An antibody Fv against a DUF1492 domain-containing protein

The target is a DUF1492 domain-containing protein, or possibly one domain of it. Its site is largely helical, mixing hydrophobic and charged side chains. Nothing here has been assayed: structures and effects on binding are all model predictions.

Target sequence: MKKAVFLHMEAILRDYPKIDEYIKNRQNSAYYSIEDDRFIASLRWQKKCVTEVLLKTDFATKRVIDALYFQRNPNLTLEGVADHLHISRTNLYYKRNHFLETLRKELGW

Starting Fv: VH: QVQLQESGGGLVNLGGSMTLSCVASGFTSDDSFISWVRQTPEKTLELVAAIIEKWNAIYYPDTLKGRVTISRDNAKKTLYLQMSSLNFEDTALYYCARVPPGTDYLEYWGQGTTVTVSS VL: DIELTQSPPSLPVSLGDQVSISCRSSQSLLNGYGDTRLHWYLQKPGQSPKLVIYKVSNRASGVPDRFSGSGSGTDFTLKISRVAAEDLGLYFCSQTAGALITFGSGTKLEIK

The predicted pose of the binder on its target:
Amino acid sequence: MKKAVFLHMEAILRDYPKIDEYIKNRQNSAYYSIEDDRFIASLRWQKKCVTEVLLKTDFATKRVIDALYFQRNPNLTLEGVADHLHISRTNLYYKRNHFLETLRKELGW
Amino acid sequence: QVQLQESGGGLVNLGGSMTLSCVASGFTSDDSFISWVRQTPEKTLELVAAIIEKWNAIYYPDTLKGRVTISRDNAKKTLYLQMSSLNFEDTALYYCARVPPGTDYLEYWGQGTTVTVSS
Amino acid sequence: DIELTQSPPSLPVSLGDQVSISCRSSQSLLNGYGDTRLHWYLQKPGQSPKLVIYKVSNRASGVPDRFSGSGSGTDFTLKISRVAAEDLGLYFCSQTAGALITFGSGTKLEIK
Repeated sequence: MKKAVFLHMEAILRDYPKIDEYIKNRQNSAYYSIEDDRFIASLRWQKKCVTEVLLKTDFATKRVIDALYFQRNPNLTLEGVADHLHISRTNLYYKRNHFLETLRKELGW
Repeated sequence: QVQLQESGGGLVNLGGSMTLSCVASGFTSDDSFISWVRQTPEKTLELVAAIIEKWNAIYYPDTLKGRVTISRDNAKKTLYLQMSSLNFEDTALYYCARVPPGTDYLEYWGQGTTVTVSS
Repeated sequence: DIELTQSPPSLPVSLGDQVSISCRSSQSLLNGYGDTRLHWYLQKPGQSPKLVIYKVSNRASGVPDRFSGSGSGTDFTLKISRVAAEDLGLYFCSQTAGALITFGSGTKLEIK
């Protein structure tokens, strides 16, 4: 996976807990437009794809994604997350990368 | 002890609406994968809706989208299924079922609540 | 959607018989971590489904060792080596490899 695509998949995951809030804010804009419709459709597609990947992902990988992207503790390094989850750094990277590759495919990237 | 109890079934007119409830006890609801599964009179099992409550990650089969809404009341530990535009194919026994943390299969099932659509 | 084709639809037996139930999926149920997410349920009359086998070959708690599961990829089998009266009912295979959980159409195990 190219670096730029990897970073984009990570950004989508960081946005996931806030997607409903982002949609609501755009719908409540005083100057709602066709561009806002396209933006909301993109956010709904992203939410759908992440949800579907989560539903078919194993429990251990869900814990990694939650710790890295959804709950994000800025005081923890990757080593700290791996220690908290009682897994090796290598296994953490494997689970993360597998999830991101699955998400890339689901989104059609 | 994990228990799931469905309610809210009954006789509903064609084109009508209804709401089913699932009360859960014996486990935390915020990290649960919970689903509604229905069994038709022909005994076919079908997923109706699913949620991972922790992230509000909600899934509807394409065939049911727009007619089904899943929601929850955290204070009551209750999951709701709202169904609209009911047709005869919606006649079924509706189960609430749970995938526990650390597994990937529906392990806990309630007793079900029957919905009958008539004209 | 992952379709599960189950056979036979009905399986009349005598107690003590050895029986097999087949389940075939429209695509591989193997995930990226080597797990194959195919499960078997028994539904007795008037009851909700109960797990018998998970992940192809693992017996659920309290399930006797006369139950065994096998298969890989797309082809799976549930075997009961000596059918007992408590084994009668409706058997379903189910998959959790996709976002949409799906079920086989069922096999009714009943006395001949």

Binder residues carry HC (heavy chain) or LC (light chain), numbered sequentially along each chain; residues without a prefix are the target's. At the start, CDR-H2 lies against Leu54, Leu55, Lys62, Asp66 and Phe70, and CDR-H3 against Phe59. CDR-L1 reaches Asp58, Tyr94, Lys95 and His98, while CDR-L3 meets Glu52 and Leu55. Each step is compared with the parent, the best design so far.

1. Does predicted binding go down after HC K54R and I58G with LC G32L and R37L? Yes, sharply, and the parent stays. In the parent, HC Lys54 forms a salt bridge with Asp66, LC Gly32 hydrogen-bonds through its backbone to Tyr94, and LC Arg37 bonds to the Lys56 backbone. The variant cannot be placed reliably, so which of these fails is unknown.

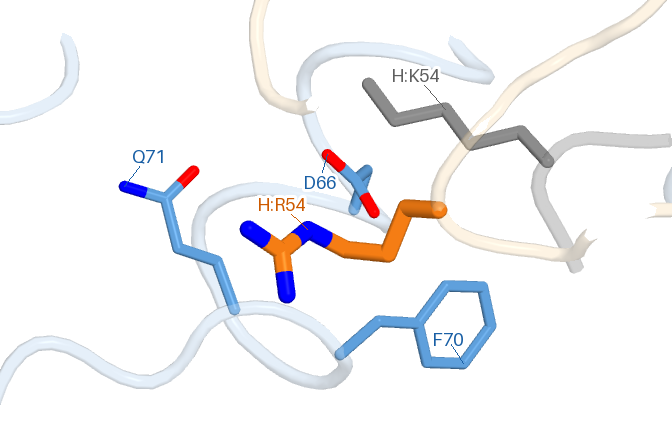
HC K54R near Asp66, Phe70 and Gln71, with the old side chain gray, the new one orange and target residues blue. In every panel, a dashed line is a polar contact in that particular model; the description keeps to bonds found in a majority of the models.

2. Do HC P101D and LC Y33F, A97E and A99V make a better or a worse binder? A better one, the model predicts, and all four are carried forward. In CDR-L3, LC Glu97 rests against Lys56, which alanine only grazed, bringing an acid beside a base. LC Val99 keeps alanine's contact with Leu55 and adds a backbone hydrogen bond to it. LC Phe33 trades Asp58 for Tyr94, plausibly a better neighbour for a nonpolar ring. HC Asp101 gives up proline's contact with Phe59, so not every substitution need be helping.

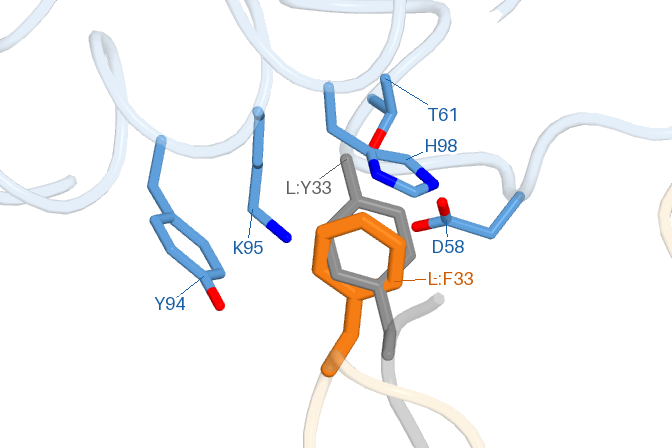
LC Y33F among Asp58, Tyr94, Lys95 and His98.

3. How do LC E97A and L100H affect the bound state? It is predicted to be destabilised, and neither is kept. LC Ala97 hardly reaches Lys56, LC His100 loses leucine's faint touch on Leu55, and the backbone bond from LC Val99 to Leu55 disappears. CDR-L3 seems to loosen, and new heavy-chain contacts do not compensate.

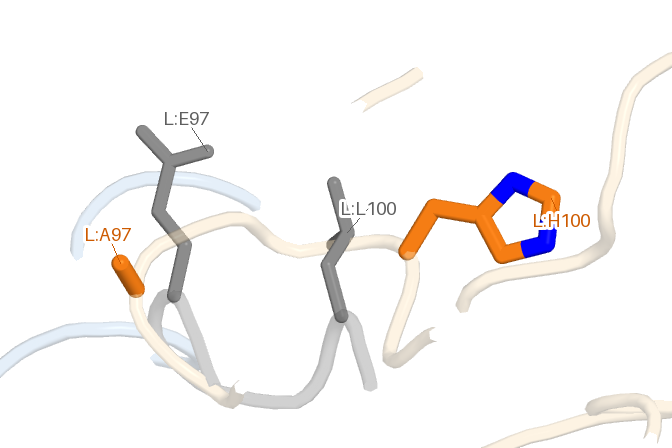
LC E97A and L100H, with the old binder laid onto the new pose and no target residue near enough to draw.

4. Do HC D31F, I52P and A57L with LC F33L reduce affinity? Yes, predicted affinity decreases, so the parent stands. HC Pro52 loses isoleucine's contacts with Leu55 and Lys62, and LC Leu33 no longer lies against Lys95. HC Phe31 swaps Phe59 for Arg63, and HC Leu57 swaps Leu55 for Leu54. The lost packing may outweigh the new.

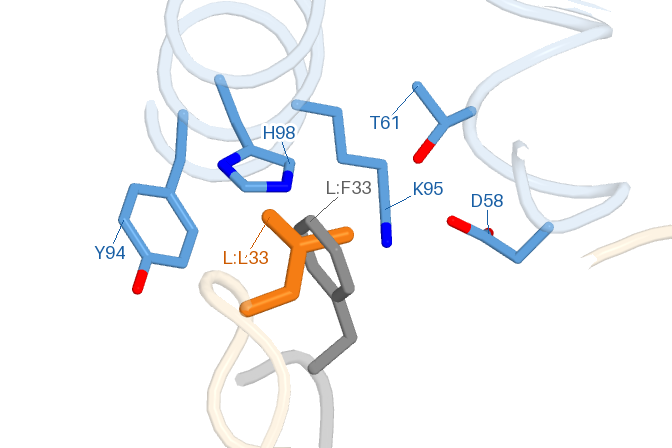
LC F33L beside Tyr94, Lys95 and His98.

5. After HC W55Y and LC G32P, is modelled binding going down? No, it goes up instead, and this design becomes the parent. HC Tyr55 gives up tryptophan's packing on Lys62 but keeps Leu54 and Phe70, and hydrogen-bonds to Asp66. A ring with a hydroxyl suits an acid next to a hydrophobic patch. Where glycine only brushed Tyr94, LC Pro32 makes a backbone hydrogen bond to it and leans on His98, perhaps by stiffening CDR-L1. The two contributions cannot be separated.

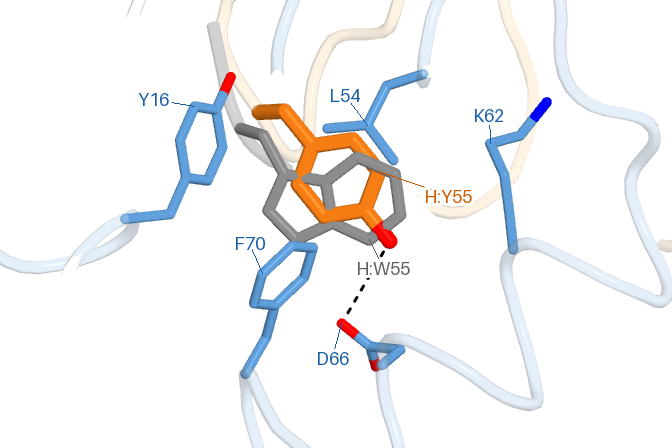
HC W55Y among Leu54, Lys62, Asp66 and Phe70.

6. Is the binder better or worse with HC I58V and G102S plus LC F33L and V99A? Far worse by prediction, and all are dropped. The heavy-chain positions remain marginal. LC Ala99 keeps the backbone bond to Leu55 but loses valine's packing, while LC Leu33 exchanges packing on Lys95 for a backbone bond. LC Pro32 also lets go of Tyr94 and His98. Hydrogen bonds apparently do not replace side-chain fit here.

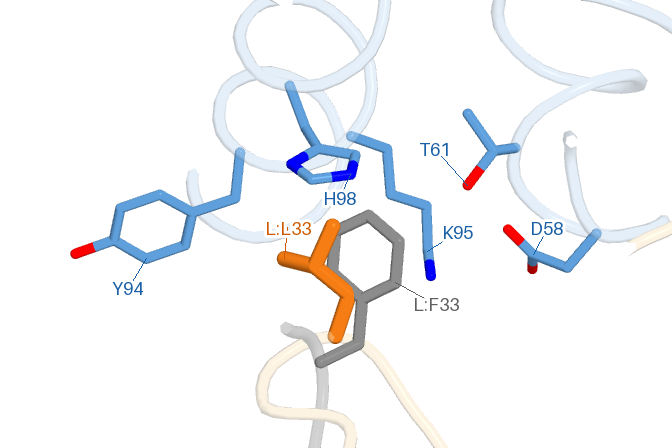
LC F33L with Thr61, Tyr94, Lys95 and His98.

7. What do HC S32A and Y55L with LC L30V and D35N do to the bound state? The model has it strongly destabilised, with no trustworthy pose, and the parent remains. Of the replaced residues, only HC Tyr55 held the target steadily, and leucine cannot supply its hydroxyl to Asp66. That makes it a suspect, though the others could alter loop shape.

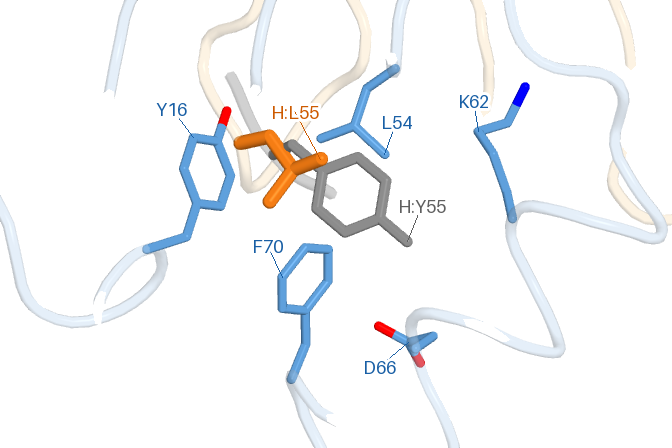
HC Y55L laid onto the parent's pose, near Leu54, Asp66 and Phe70.

8. Do HC Y55W and LC E97A lower affinity? Yes, computed affinity falls steeply, and both are discarded. HC Trp55 packs more broadly than tyrosine but lacks its hydrogen bond to Asp66. As in step 3, LC Ala97 largely leaves Lys56 and the LC Val99 backbone bond vanishes, hinting that the glutamate helps seat its loop.

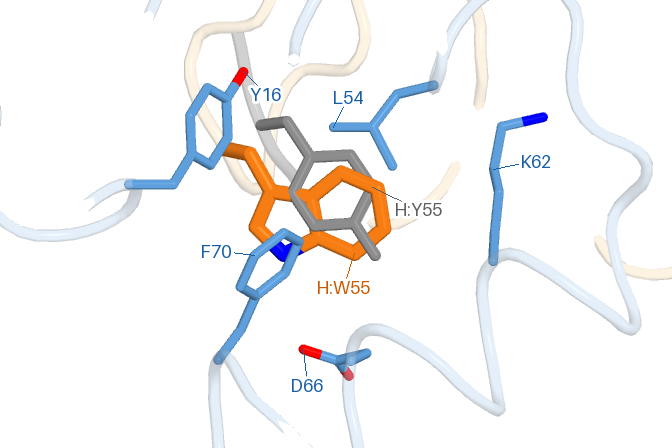
HC Y55W among Leu54, Lys62, Asp66 and Phe70.

9. Does binding drop after HC V99A and LC P32G, F33Y and G98D? Yes, the predicted drop is large, and the parent stays. HC Val99 had no stable contact, but the substitutions alter both CDR-L1 residues holding Tyr94 and His98, and put a charge where LC Gly98 skimmed Leu55, Lys56 and Thr57. No dependable pose emerges to tell these effects apart.

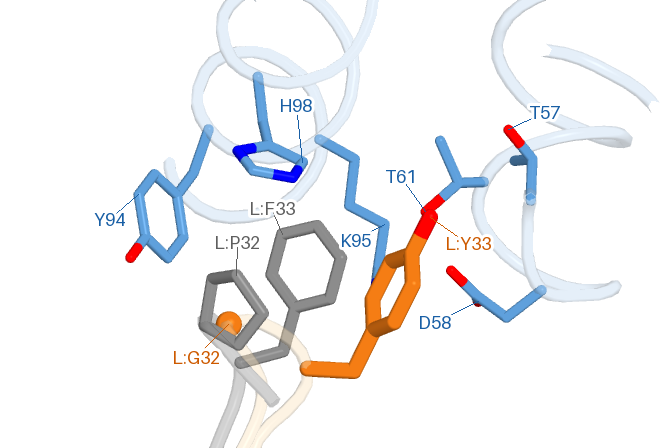
LC F33Y and P32G laid onto the parent's pose, near Tyr94, Lys95 and His98.

10. Do LC P32G and E97G give a better or a worse binder? A worse one is expected, so neither is retained. LC Gly32 loses the bond to Tyr94 and only grazes His98, and LC Gly97 scarcely meets Lys56. LC Phe33 moves from Tyr94 and Lys95 toward Thr57 and Thr61, suggesting that proline helps position the neighbouring ring.

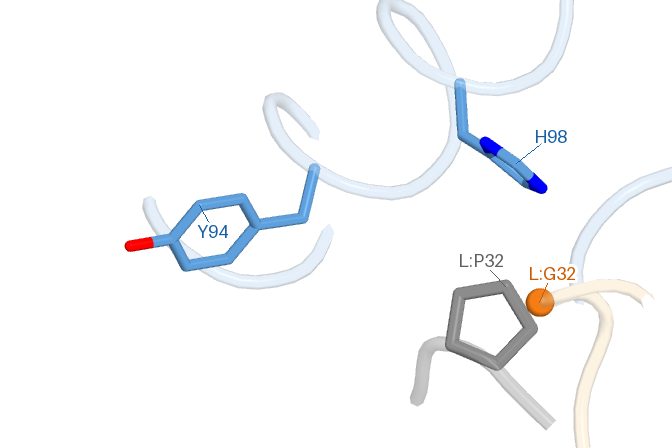
LC P32G beside Tyr94 and His98.

11. How would you describe the effect of HC K54A and LC F33Y on the bound state? It is destabilised in the model, and the parent is kept. HC Ala54 has no charge to pair with Asp66, so the salt bridge goes. LC Tyr33 holds Tyr94 and Lys95 but loses His98, and LC Pro32 loses both its contacts. Either loss could be responsible.

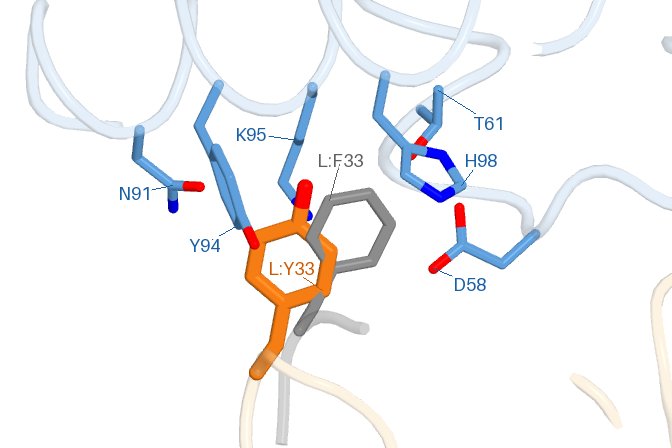
LC F33Y near Tyr94, Lys95 and His98.

12. Do HC T103V and LC G98Y reduce affinity? Yes, predicted affinity decreases greatly, and they are set aside. HC Val103 makes a backbone bond to Arg63, where threonine brushed Phe59, and LC Tyr98 presses on Lys56. But the pose shifts, pulling HC Ala57 off Leu55 and LC Pro32 off its partners. A ring may not fit where glycine sat.

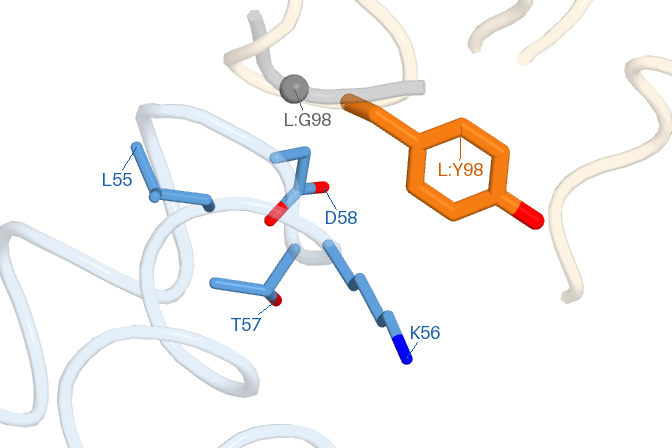
LC G98Y beside Leu55, Lys56, Thr57 and Asp58.

13. After HC I52W and G102L with LC F33V and L100G, does binding go down? Yes, by a wide computed margin, leaving the parent in place. HC Trp52 trades Leu55 for Leu54, and HC Leu102 reaches Phe59 and Arg63. LC Val33 swaps packing on Lys95 for a backbone bond, while LC Gly100 and Glu97 both leave Lys56. The binder sits differently, possibly pushed by the added heavy-chain bulk.

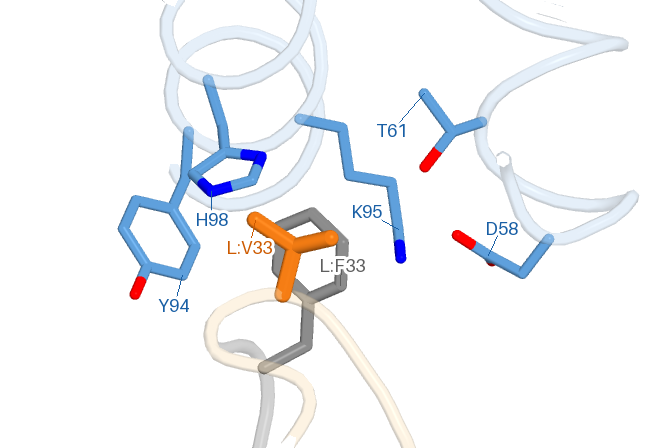
LC F33V near Tyr94, Lys95 and His98.

14. Better or worse with HC T103E and LC G98E? Much worse, the model predicts, so the parent continues. The original residues only lightly touched Phe59 and the stretch from Leu55 to Thr57. Two acids in the neighbourhood of Asp58 might be repelled, but without a credible pose that is conjecture.

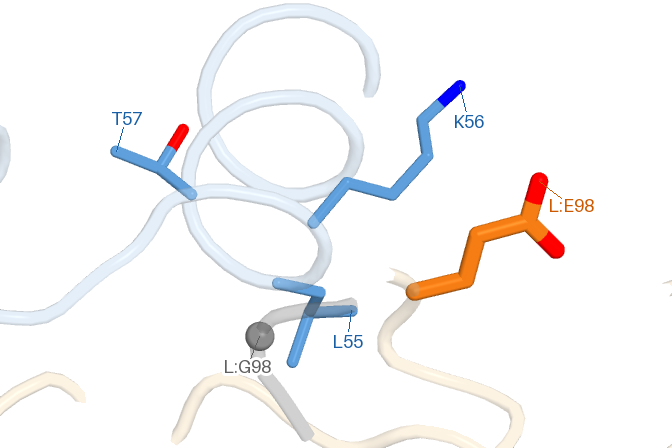
LC G98E laid onto the parent's pose, near Leu55, Lys56 and Thr57.

15. What happens to the bound state with HC D31S, K54G and Y55F plus LC F33H? It is predicted to be greatly destabilised, and none is adopted. HC Gly54 loses the salt bridge and HC Phe55 the hydrogen bond, leaving Asp66 without either polar partner. HC Ser31 leaves Phe59. LC His33 hydrogen-bonds to Tyr94 but abandons Lys95 and His98.

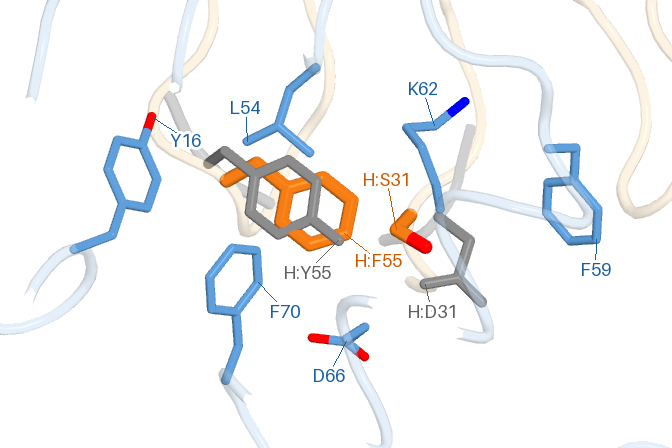
HC Y55F and D31S with Leu54, Phe59, Asp66 and Phe70.

16. Do HC D31S and D104E reduce affinity? No, predicted affinity seems steady, and the parent is retained. HC Glu104 preserves aspartate's packing on Asp58 and Phe59 and its bond to the Phe59 backbone, while easing the close approach of like charges at Asp58. HC Ser31 again leaves Phe59, so either that contact matters little or the changes offset each other.

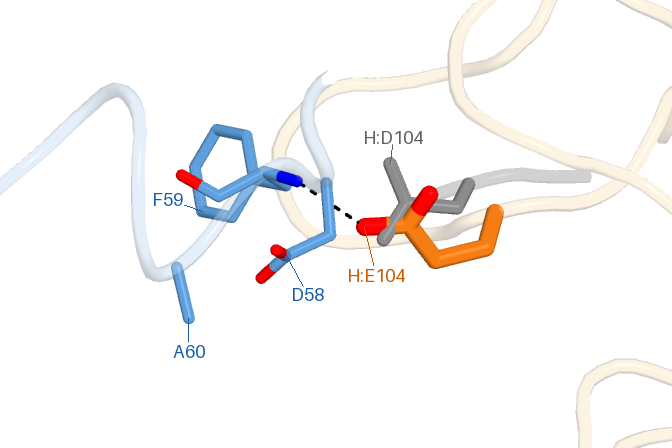
HC D104E beside Asp58, Phe59 and Ala60.

17. Is binding going down after HC T103L and LC F33K, R37D and G98P? Yes, modelled binding falls heavily, and the parent stays. LC Asp37 replaces a positive charge near Asp58 with a negative one. LC Lys33 keeps Tyr94 and bonds to Asn91 but loses Lys95 and His98. HC Leu103 reaches Arg63 and LC Pro98 meets Lys56, yet the pose moves and CDR-H2 loses much of its hold on Leu54 and Leu55.

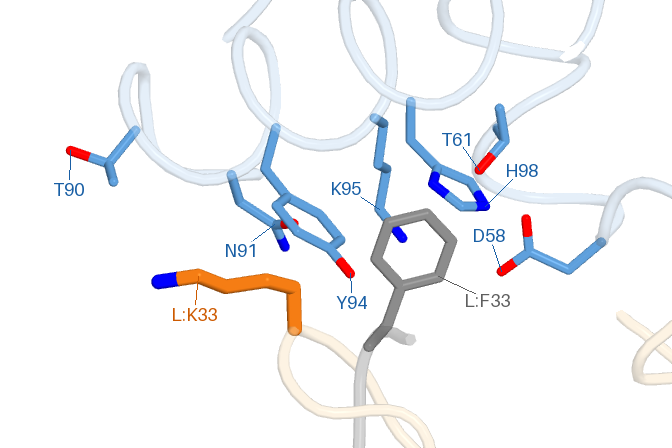
LC F33K among Asn91, Tyr94, Lys95 and His98.

The best design overall comes from step 5 and carries HC W55Y and P101D with LC G32P, Y33F, A97E and A99V. It is predicted to bind far better than the starting Fv, with a confidently modelled interface.

Final Fv: VH: QVQLQESGGGLVNLGGSMTLSCVASGFTSDDSFISWVRQTPEKTLELVAAIIEKYNAIYYPDTLKGRVTISRDNAKKTLYLQMSSLNFEDTALYYCARVPDGTDYLEYWGQGTTVTVSS VL: DIELTQSPPSLPVSLGDQVSISCRSSQSLLNPFGDTRLHWYLQKPGQSPKLVIYKVSNRASGVPDRFSGSGSGTDFTLKISRVAAEDLGLYFCSQTEGVLITFGSGTKLEIK

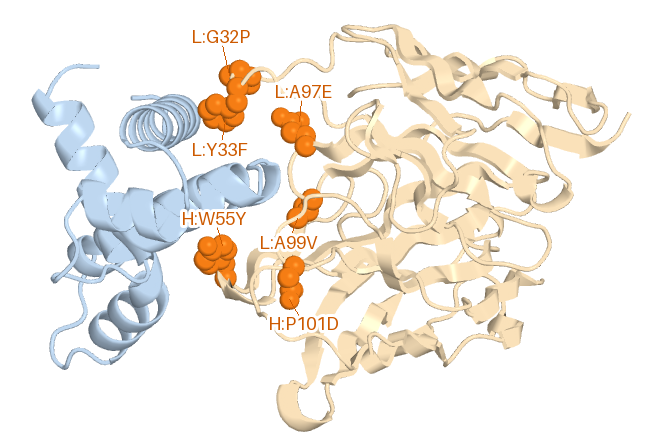
The final complex, with the target pale blue, the binder pale orange and side chains that differ from the start as orange spheres.

What does this target want? Since substitutions always came in groups, these preferences are inferences. In CDR-H2, the predictions favor a positive HC Lys54 and a hydrogen-bonding aromatic HC Tyr55 at Asp66, with HC Ile52, Ala57 and Tyr59 covering Leu55. In CDR-H3, either acid at HC position 104 seems able to bond to the Phe59 backbone. They favor rigid LC Pro32 beside nonpolar, aromatic LC Phe33 against Tyr94, Lys95 and His98, and in CDR-L3, acidic LC Glu97 and hydrophobic LC Leu100 at Lys56, with LC Val99 on Leu55. They argue against replacing LC Gly98, stripping Asp66 of its partners, adding acids near Asp58, or gaining contacts at the cost of shifting the pose.